Designing a small binder for Armadillo repeat-containing protein 8

A phenylalanine sat in the middle of the target site, on a helical surface rich in leucines and valines. The target was Armadillo repeat-containing protein 8 from rosids, possibly a single domain of it, and the binder was a 93-residue helical miniprotein. All structures and binding effects here were computed, so they are plausible guesses and not measurements.

Target sequence: MPTSASTHRPEDLLTRLRSANADADAKLKALREVKNQIIGNRTKKLSYIKLGAVPAVVSVLAATADDCSSVLVQSAAALGSFACGFEAGVQAVLRAGAFPHLLRLLSNSNGKVVSQLI

Starting binder: MEIDFEEKAKELLKKLGPKYKKEFKEEIDRRFAKGEDTELDFAILQVIYDFGKAAKKKELEEQLQKDVKEQVPDDEELQYLVQLIIEVGKEEN

A model of the two together, with the target as the first chain:
Amino acid sequence: MPTSASTHRPEDLLTRLRSANADADAKLKALREVKNQIIGNRTKKLSYIKLGAVPAVVSVLAATADDCSSVLVQSAAALGSFACGFEAGVQAVLRAGAFPHLLRLLSNSNGKVVSQLI
Amino acid sequence: MEIDFEEKAKELLKKLGPKYKKEFKEEIDRRFAKGEDTELDFAILQVIYDFGKAAKKKELEEQLQKDVKEQVPDDEELQYLVQLIIEVGKEEN
């Protein structure tokens, strides 16, 4: 049963993620919906990858201010959902250049965390 | 449908072994008590863990290790943390 309202179509969700004018709330909703659609659904993961969803999420991660934690969390969570149990998803996330941004955010957020885990 | 960071932290605890388990558990508990700042770190750590789970092929593992050294060449503590999480992910399967 497709949720074919324009707000839930993959193309419309990705347009919102790519939009420079979309506010944080619009991006959060789009990220959550993409995540909800792909969790446990390998076919949807592949469809979204073909549409360029992974680069779109990485661009949100890269462009979001480091103090806008809600958007950053949902971006990272969506990337994790693409990667979870799915090597093609891991490759897509790596190919989109996610790793430098994830490492930067981990380094910035808490050097204390890194020290304590070691 | 948020990722269950608490469940993922428990999975990581199981894989760290006895040497690091107490310290990692205490840090996890402390982070969840503090709220959303902890959530970003765990969201990132889970992605890295998933990279490790996929790194069963030697070529992918070598690429991940190379990427770590290239991306954070001057932060040996972060390099160690990331390499540990990748290794823990590899052990999952």

That phenylalanine, target F99, lay against binder I48 and F51 from helix 3 and D67 and V68 from helix 4. Each mutant below carried several mutations in the binder and was compared with the parent, meaning the best design up to that point. Mutations were carried forward only when the mutant improved on its parent.

The first mutant was I44L/L60F/V72D. In helix 3, I44 rested on target L102, L105 and L106. L60 in helix 4 grazed target E87, Q91 and L94, and the loop residue V72 touched target L103. This mutant was predicted to lose much of its affinity, and it had no reliable placement on the target. A charged aspartate beside a leucine was a likely cause, though either change in side-chain shape could have contributed.

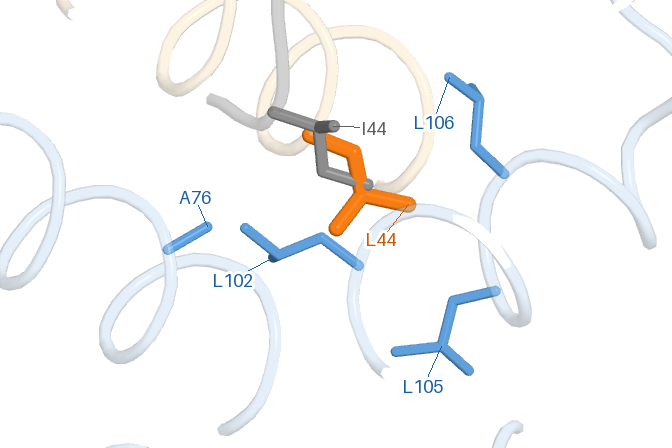
I44L beside target L102, L105 and L106, with the old side chain gray, the new one orange and target residues blue. Throughout, dashed lines are the polar contacts of just the one model drawn; the text counts only contacts that most of the models share.

In L45A/F51Y/V72Q, the helix 3 residue L45 had touched target L106, F51 had nestled among target V90, V93, L94 and F99, and V72 had met target L103. The mutations greatly weakened predicted affinity, leaving no dependable model of the complex. Each plausibly eroded hydrophobic contact, since alanine removes carbon while tyrosine and glutamine bring polar groups that are costly to bury.

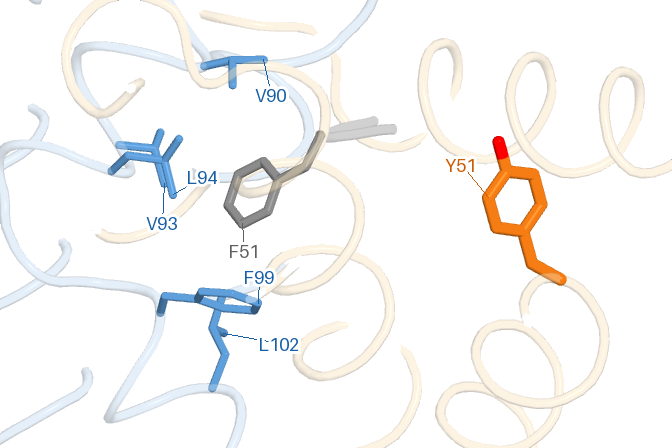
F51Y, overlaid on the parent's pose, among target V90, V93, L94 and F99.

E36Q/L40I/V82A changed a loop glutamate with no lasting target contact, a helix 3 leucine lying on target L72 and V73, and a helix 5 valine against target L103. Its modelled affinity sank far below the parent's, and its position on the target was uncertain. Isoleucine branches closer to the backbone than leucine and may have fitted poorly, while alanine may have fallen short of target L103.

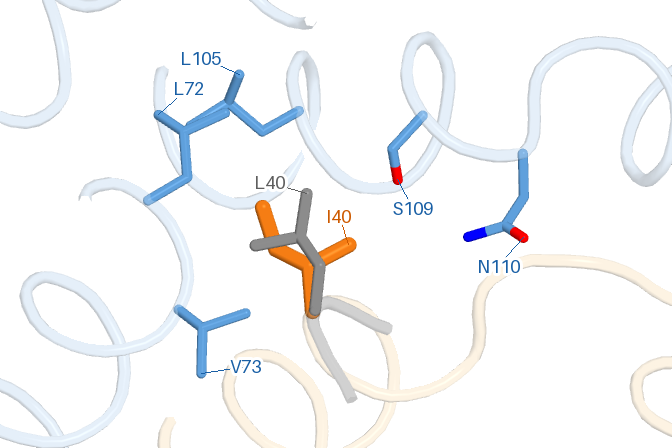
L40I near target L72, V73 and L105.

Next came R30E/R31E/D67E. In helix 2, R30 had brushed target Q116 and R31 target N110 and V113, while D67 leaned on target F99. The prediction was that binding stayed about the same. Neither helix 2 glutamate held a steady contact, and E67 still met target F99. The arginines were probably too peripheral for their charge to matter much.

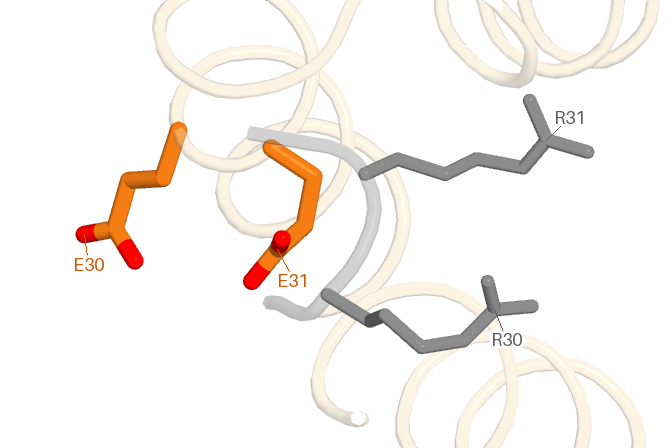
R30E and R31E, with the parent overlaid on the mutant's pose and no target residue near enough to draw.

F51Y/D67L/L78Y altered two residues that touched target F99, along with L78 in helix 5, which lay on target L106 and S107. The mutant was predicted to suffer a large loss of affinity. No trustworthy complex emerged. Tyrosine at binder position 51 was again a suspect, because the surrounding hydrophobic side chains offered its hydroxyl no hydrogen-bond partner.

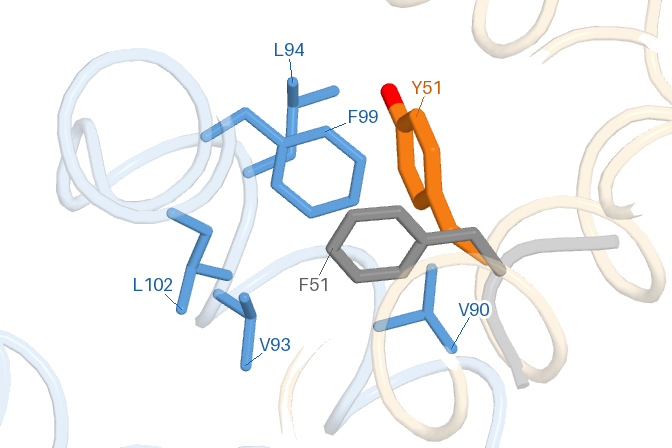
F51Y with target V90, V93, L94, F99 and L102.

In A43S/I44V/D75S, A43 in helix 3 had skimmed target V73 and A76, I44 had covered target L102, L105 and L106, and the loop residue D75 had just reached target S107. These mutations weakened computed affinity. V44 lost target L105, S75 had no steady partner, and S43 kept its light contacts. The binder shifted, gaining a hydrogen bond from D37 to target Q74 and contact between L60 and target V90. Those gains apparently could not offset the losses, of which the thinner packing at position 44 seemed the most important.

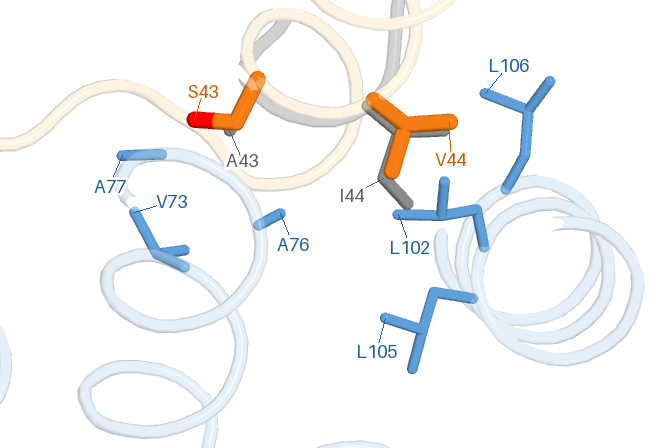
I44V and A43S near target V73, A76, L102, L105 and L106.

F51Y/E77D/Y80W combined the tyrosine substitution with two in helix 5, where E77 had grazed target V114 and Y80 had rested on target I118. Expected affinity fell far below that of the parent, with no reliable binding arrangement. F51Y had now fared badly with different companions each time, which strengthened the case against it without isolating its effect.

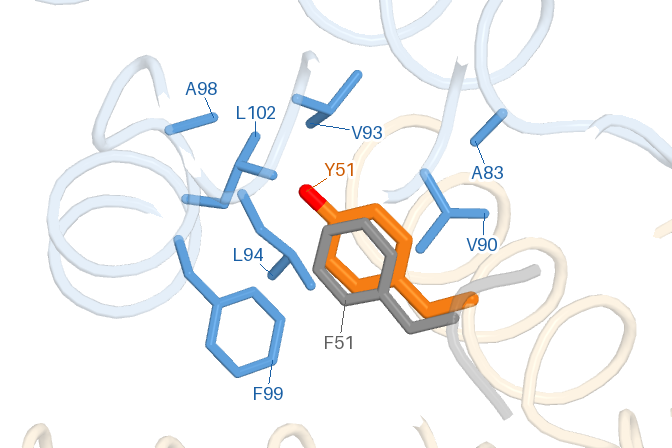
F51Y surrounded by target A83, V90, V93, L94 and F99.

In M1N/E27Q/E77M, the backbone of M1 had hydrogen-bonded to target N36, E27 in helix 2 had lain against target Q116, and E77 had lightly met target V114. Predicted binding was essentially unchanged. N1 lost the hydrogen bond and Q27 only brushed target L117, while M77 settled onto target V114. These changes at the rim may have cancelled out, or each may have counted for little.

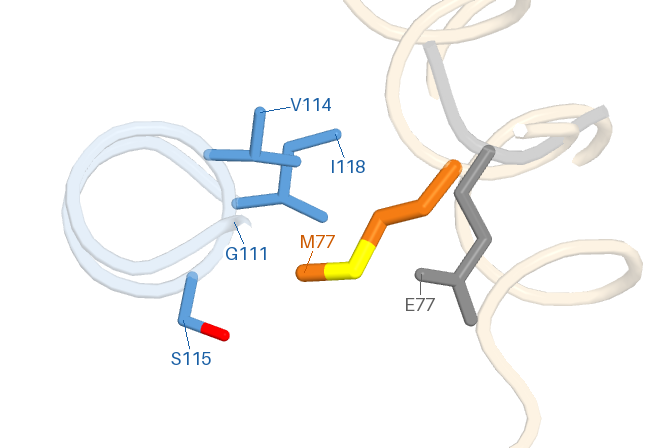
E77M near target V114, S115 and I118.

E23H/E27A/F51W replaced E23 in helix 2, which had no steady partner, E27 beside target Q116, and F51 in its hydrophobic pocket. The mutant lost a great deal of predicted affinity and could not be placed with confidence. Tryptophan, like tyrosine, is larger than phenylalanine and carries a polar group, so a snug, nonpolar pocket would account for both substitutions.

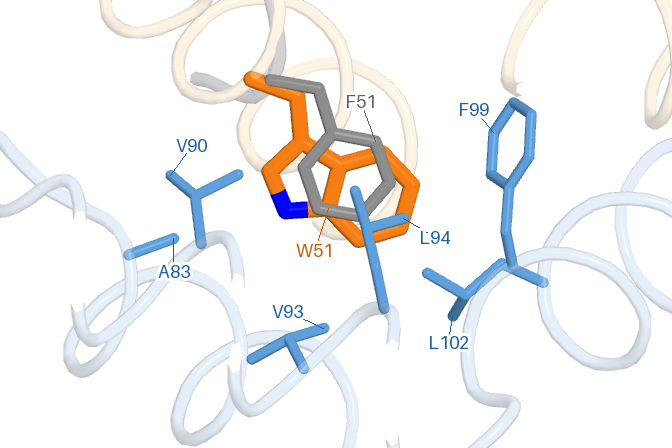
F51W among target V90, V93, L94, F99 and L102.

In D41Q/A54Y/Q71A, D41 in helix 3 had touched target L106 and hydrogen-bonded to target S109. A54, at the other end of that helix, had met target V90, and Q71 in helix 4 had lain on target P100 and L103. The mutations improved predicted affinity, and this mutant became the parent. Y54 reached the target loop of C84, G85 and F86. Q41 kept target L106 but lacked the hydrogen bond, A71 kept both neighbours, and binder V68 gained contact with target L103. The extra surface covered by tyrosine was an attractive explanation, although removing a charge beside target L106 might also have helped.

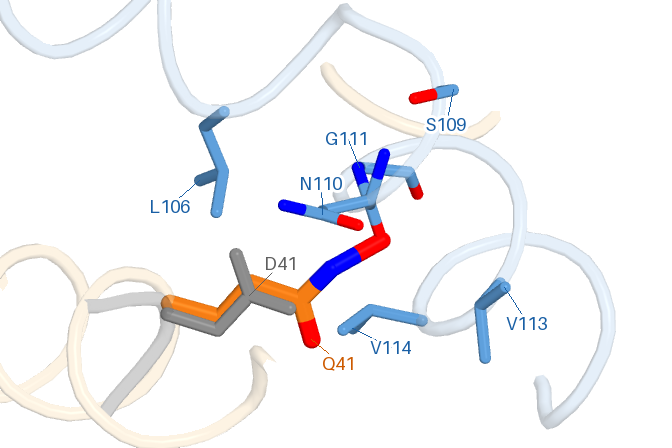
D41Q near target L106, S109 and V113.

L60I/D67E/V72L was made on this new parent, in which L60 touched target Q91 and L94, D67 touched target P100, and V72 touched target L103. Its modelled affinity rose above the parent's, so these mutations were also carried forward. I60 retained target Q91, E67 lay on target F99, and L72 stayed on target L103. Elsewhere, binder K57 formed a salt bridge with target E87 and V82 regained target L103, while V68 lost target L103 and A71 lost target P100. D67E had earlier been part of a neutral mutant, so better-fitting aliphatic side chains may have mattered more, but no mutation could be credited alone.

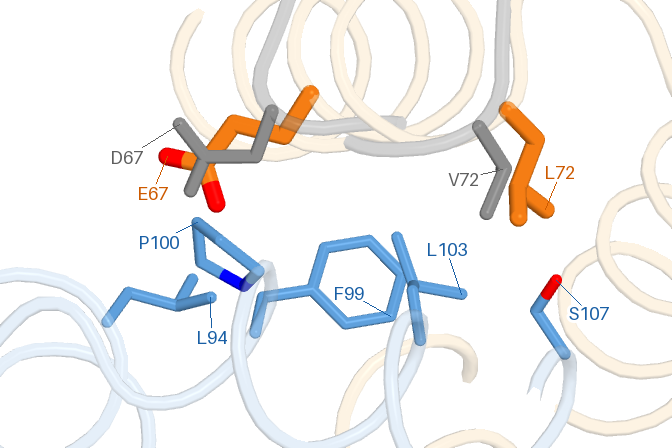
D67E and V72L beside target F99, P100 and L103.

In I28T/R31Y/I48G, I28 in helix 2 had rested on target L117, R31 had grazed target Q116, and I48 had pressed against target F99. The prediction was sharply reduced binding. T28 and Y31 made no steady contacts, and G48 scarcely reached target F99. The binder shifted, separating F51 from target L102, L64 from target L94 and L81 from target I118. Glycine probably left a cavity and may have destabilized helix 3 as well.

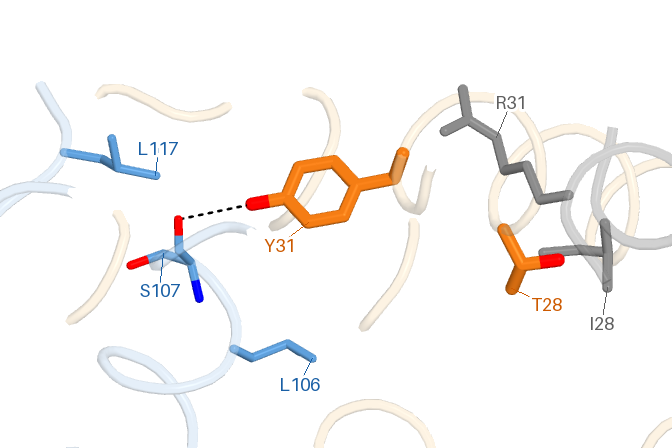
R31Y and I28T, with the parent overlaid on the mutant's pose and target L106, S107 and L117 drawn.

I28L/Y54I/L64K again changed the neighbour of target L117. It also replaced Y54, which by now hydrogen-bonded to the backbone of target G85 and F86 and touched target E87 and V90, and L64 in helix 4, which covered target L94 and F99. The mutant was predicted to lose affinity heavily, and no convincing complex formed. An isoleucine side chain cannot make those hydrogen bonds, and lysine would bring charge to a hydrophobic patch, so either could have been responsible.

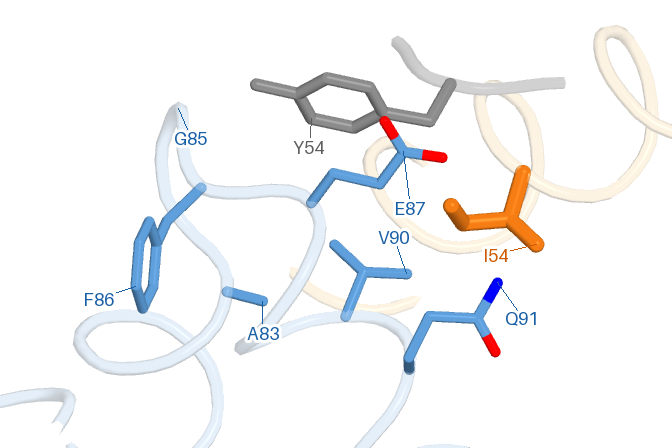
Y54I beside target G85, F86, E87 and V90.

K57T/L72A/L81Q changed the loop lysine paired with target E87, the leucine on target L103, and a helix 5 leucine on target I118. Together they greatly weakened computed affinity. In a shifted complex, T57 made a backbone hydrogen bond to target E87, and Q81 bonded to the backbone of target V114 while touching target S115, L117 and I118. However, A72 barely reached target L103, and binder Y54 lost its hold on target F86. New polar contacts, which must compete with water, apparently did not make up for the lost packing.

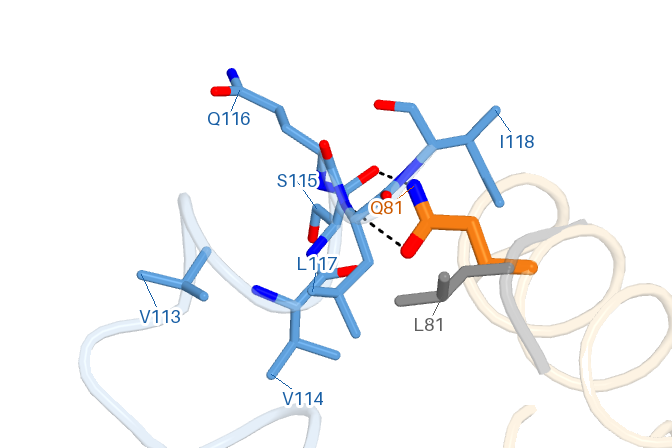
L81Q near target V114, S115, L117 and I118.

In E27D/R31E/K57D, E27 had no steady partner in the parent, R31 had brushed target Q116, and K57 had formed the salt bridge with target E87. Expected affinity stayed roughly level with the parent's. D27 remained free, E31 skimmed target V113 and Q116, and D57 sat near the like charge of target E87. Several contacts elsewhere came and went. Tolerance of this charge reversal suggested that the salt bridge contributed little, and that the previous mutant had suffered more at positions 72 or 81.

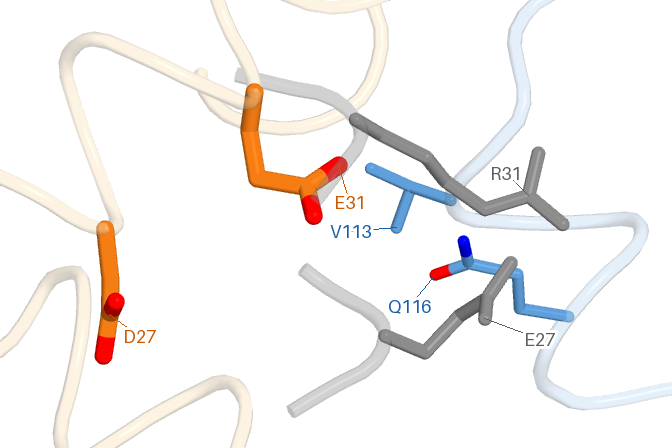
R31E and E27D near target V113 and Q116, with the parent overlaid on the mutant's pose.

T38Q/Q41Y/V47W involved a loop threonine without lasting contacts and two helix 3 residues. Q41 had come to touch target L106, S109 and V113, with a hydrogen bond to the serine, and V47 lay on target L102. Binding was predicted to be much reduced. Q38 stayed free and Y41 lost the hydrogen bond. W47 bonded to the backbone of target A76 and touched target L79, G80 and L102, but the binder moved and Y54 lost its packing against target G85. The bulky rings may have pushed helix 3 out of place despite the added contacts.

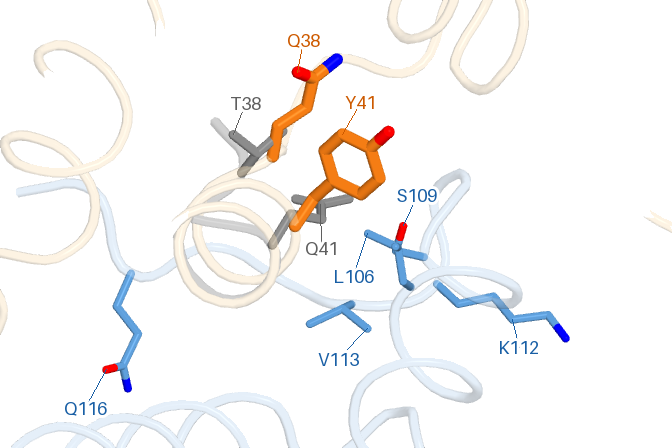
Q41Y and T38Q with target L106, S109, V113 and Q116.

In E27W/E67W/V68A, E27 had made no steady contact, whereas E67 and V68 both lay against target F99. This mutant lost much of its predicted affinity. W27 found no partner, W67 spread over target L94, F99 and P100, and A68 only grazed target L103. The binder shifted, parting Q41 from target S109 and F42 from target L117. Adding bulk at one position while removing it next door probably disturbed how helix 4 sat on the target.

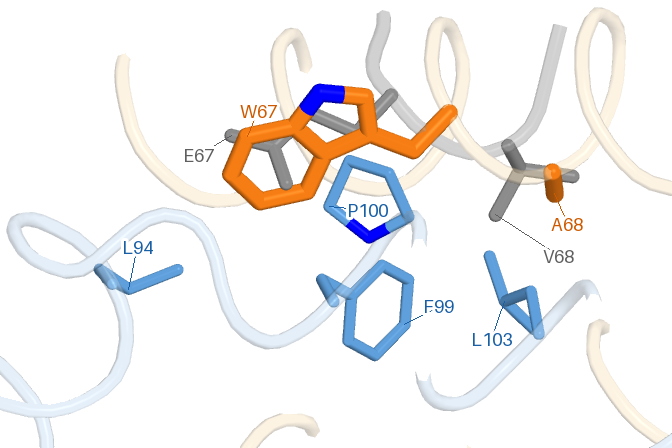
E67W and V68A beside target L94, F99, P100 and L103.

In A43D/L45M/L64Q, A43 had skimmed target V73 and A76, L45 had rested on target L117, and L64 had covered target L94 and F99. The mutations severely weakened predicted affinity, and the complex could not be modelled reliably. Aspartate and glutamine both brought polar groups to nonpolar surfaces, a likely penalty that also fitted the earlier mutants containing A43S and L64K.

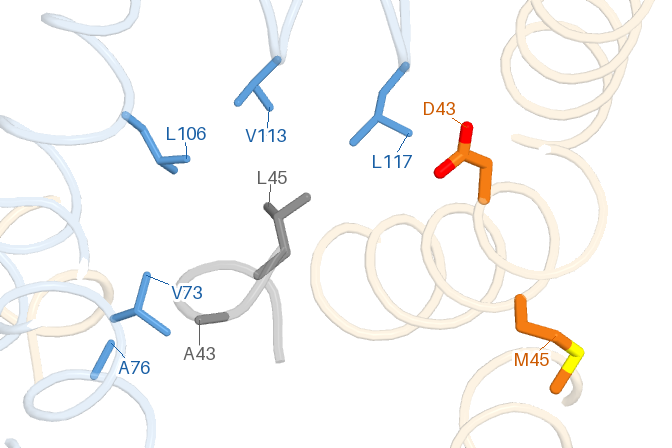
L45M and A43D, overlaid on the parent's pose, with target V73, A76, L106 and L117.

The best design overall was D41Q/A54Y/L60I/D67E/Q71A/V72L. It was predicted to bind far better than the starting binder, and its interface was modelled with confidence.

Final binder: MEIDFEEKAKELLKKLGPKYKKEFKEEIDRRFAKGEDTELQFAILQVIYDFGKYAKKKEIEEQLQKEVKEALPDDEELQYLVQLIIEVGKEEN

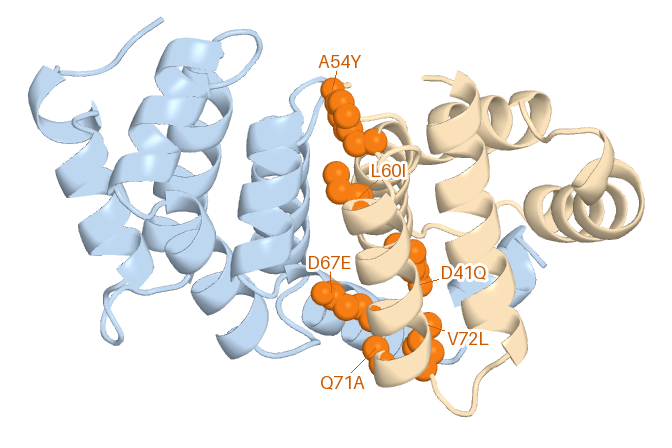
The final complex, with the target pale blue, the binder pale orange and the mutated side chains as orange spheres.

For this target, the predictions favored a closely fitted hydrophobic face built mainly from binder helices 3 and 4, although mutations always came in groups and each individual preference remained an inference. At its centre, F51 filled the pocket of target V90, V93, L94, F99 and L102, with binder I48, L64 and V68 surrounding target F99. Medium-sized aliphatic residues suited the rest: L40 on target L72 and V73, I44 and V47 on target L102, L72 and V82 on target L103, and I28 and L45 on target L117. Toward the edges, the favored design used tyrosine at 54 to bond with the target's loop backbone, glutamine at 41 to reach target S109, and a small alanine at 71.

Charge changes at binder positions 27, 30, 31 and 57 appeared tolerable. The predictions disfavored polar or charged residues at 43, 64 and 72, larger rings at 51, tryptophan at 47 or 67, and smaller side chains at 44, 48, 68 or 72. Additional contacts brought no predicted benefit when the binder shifted out of place to make them.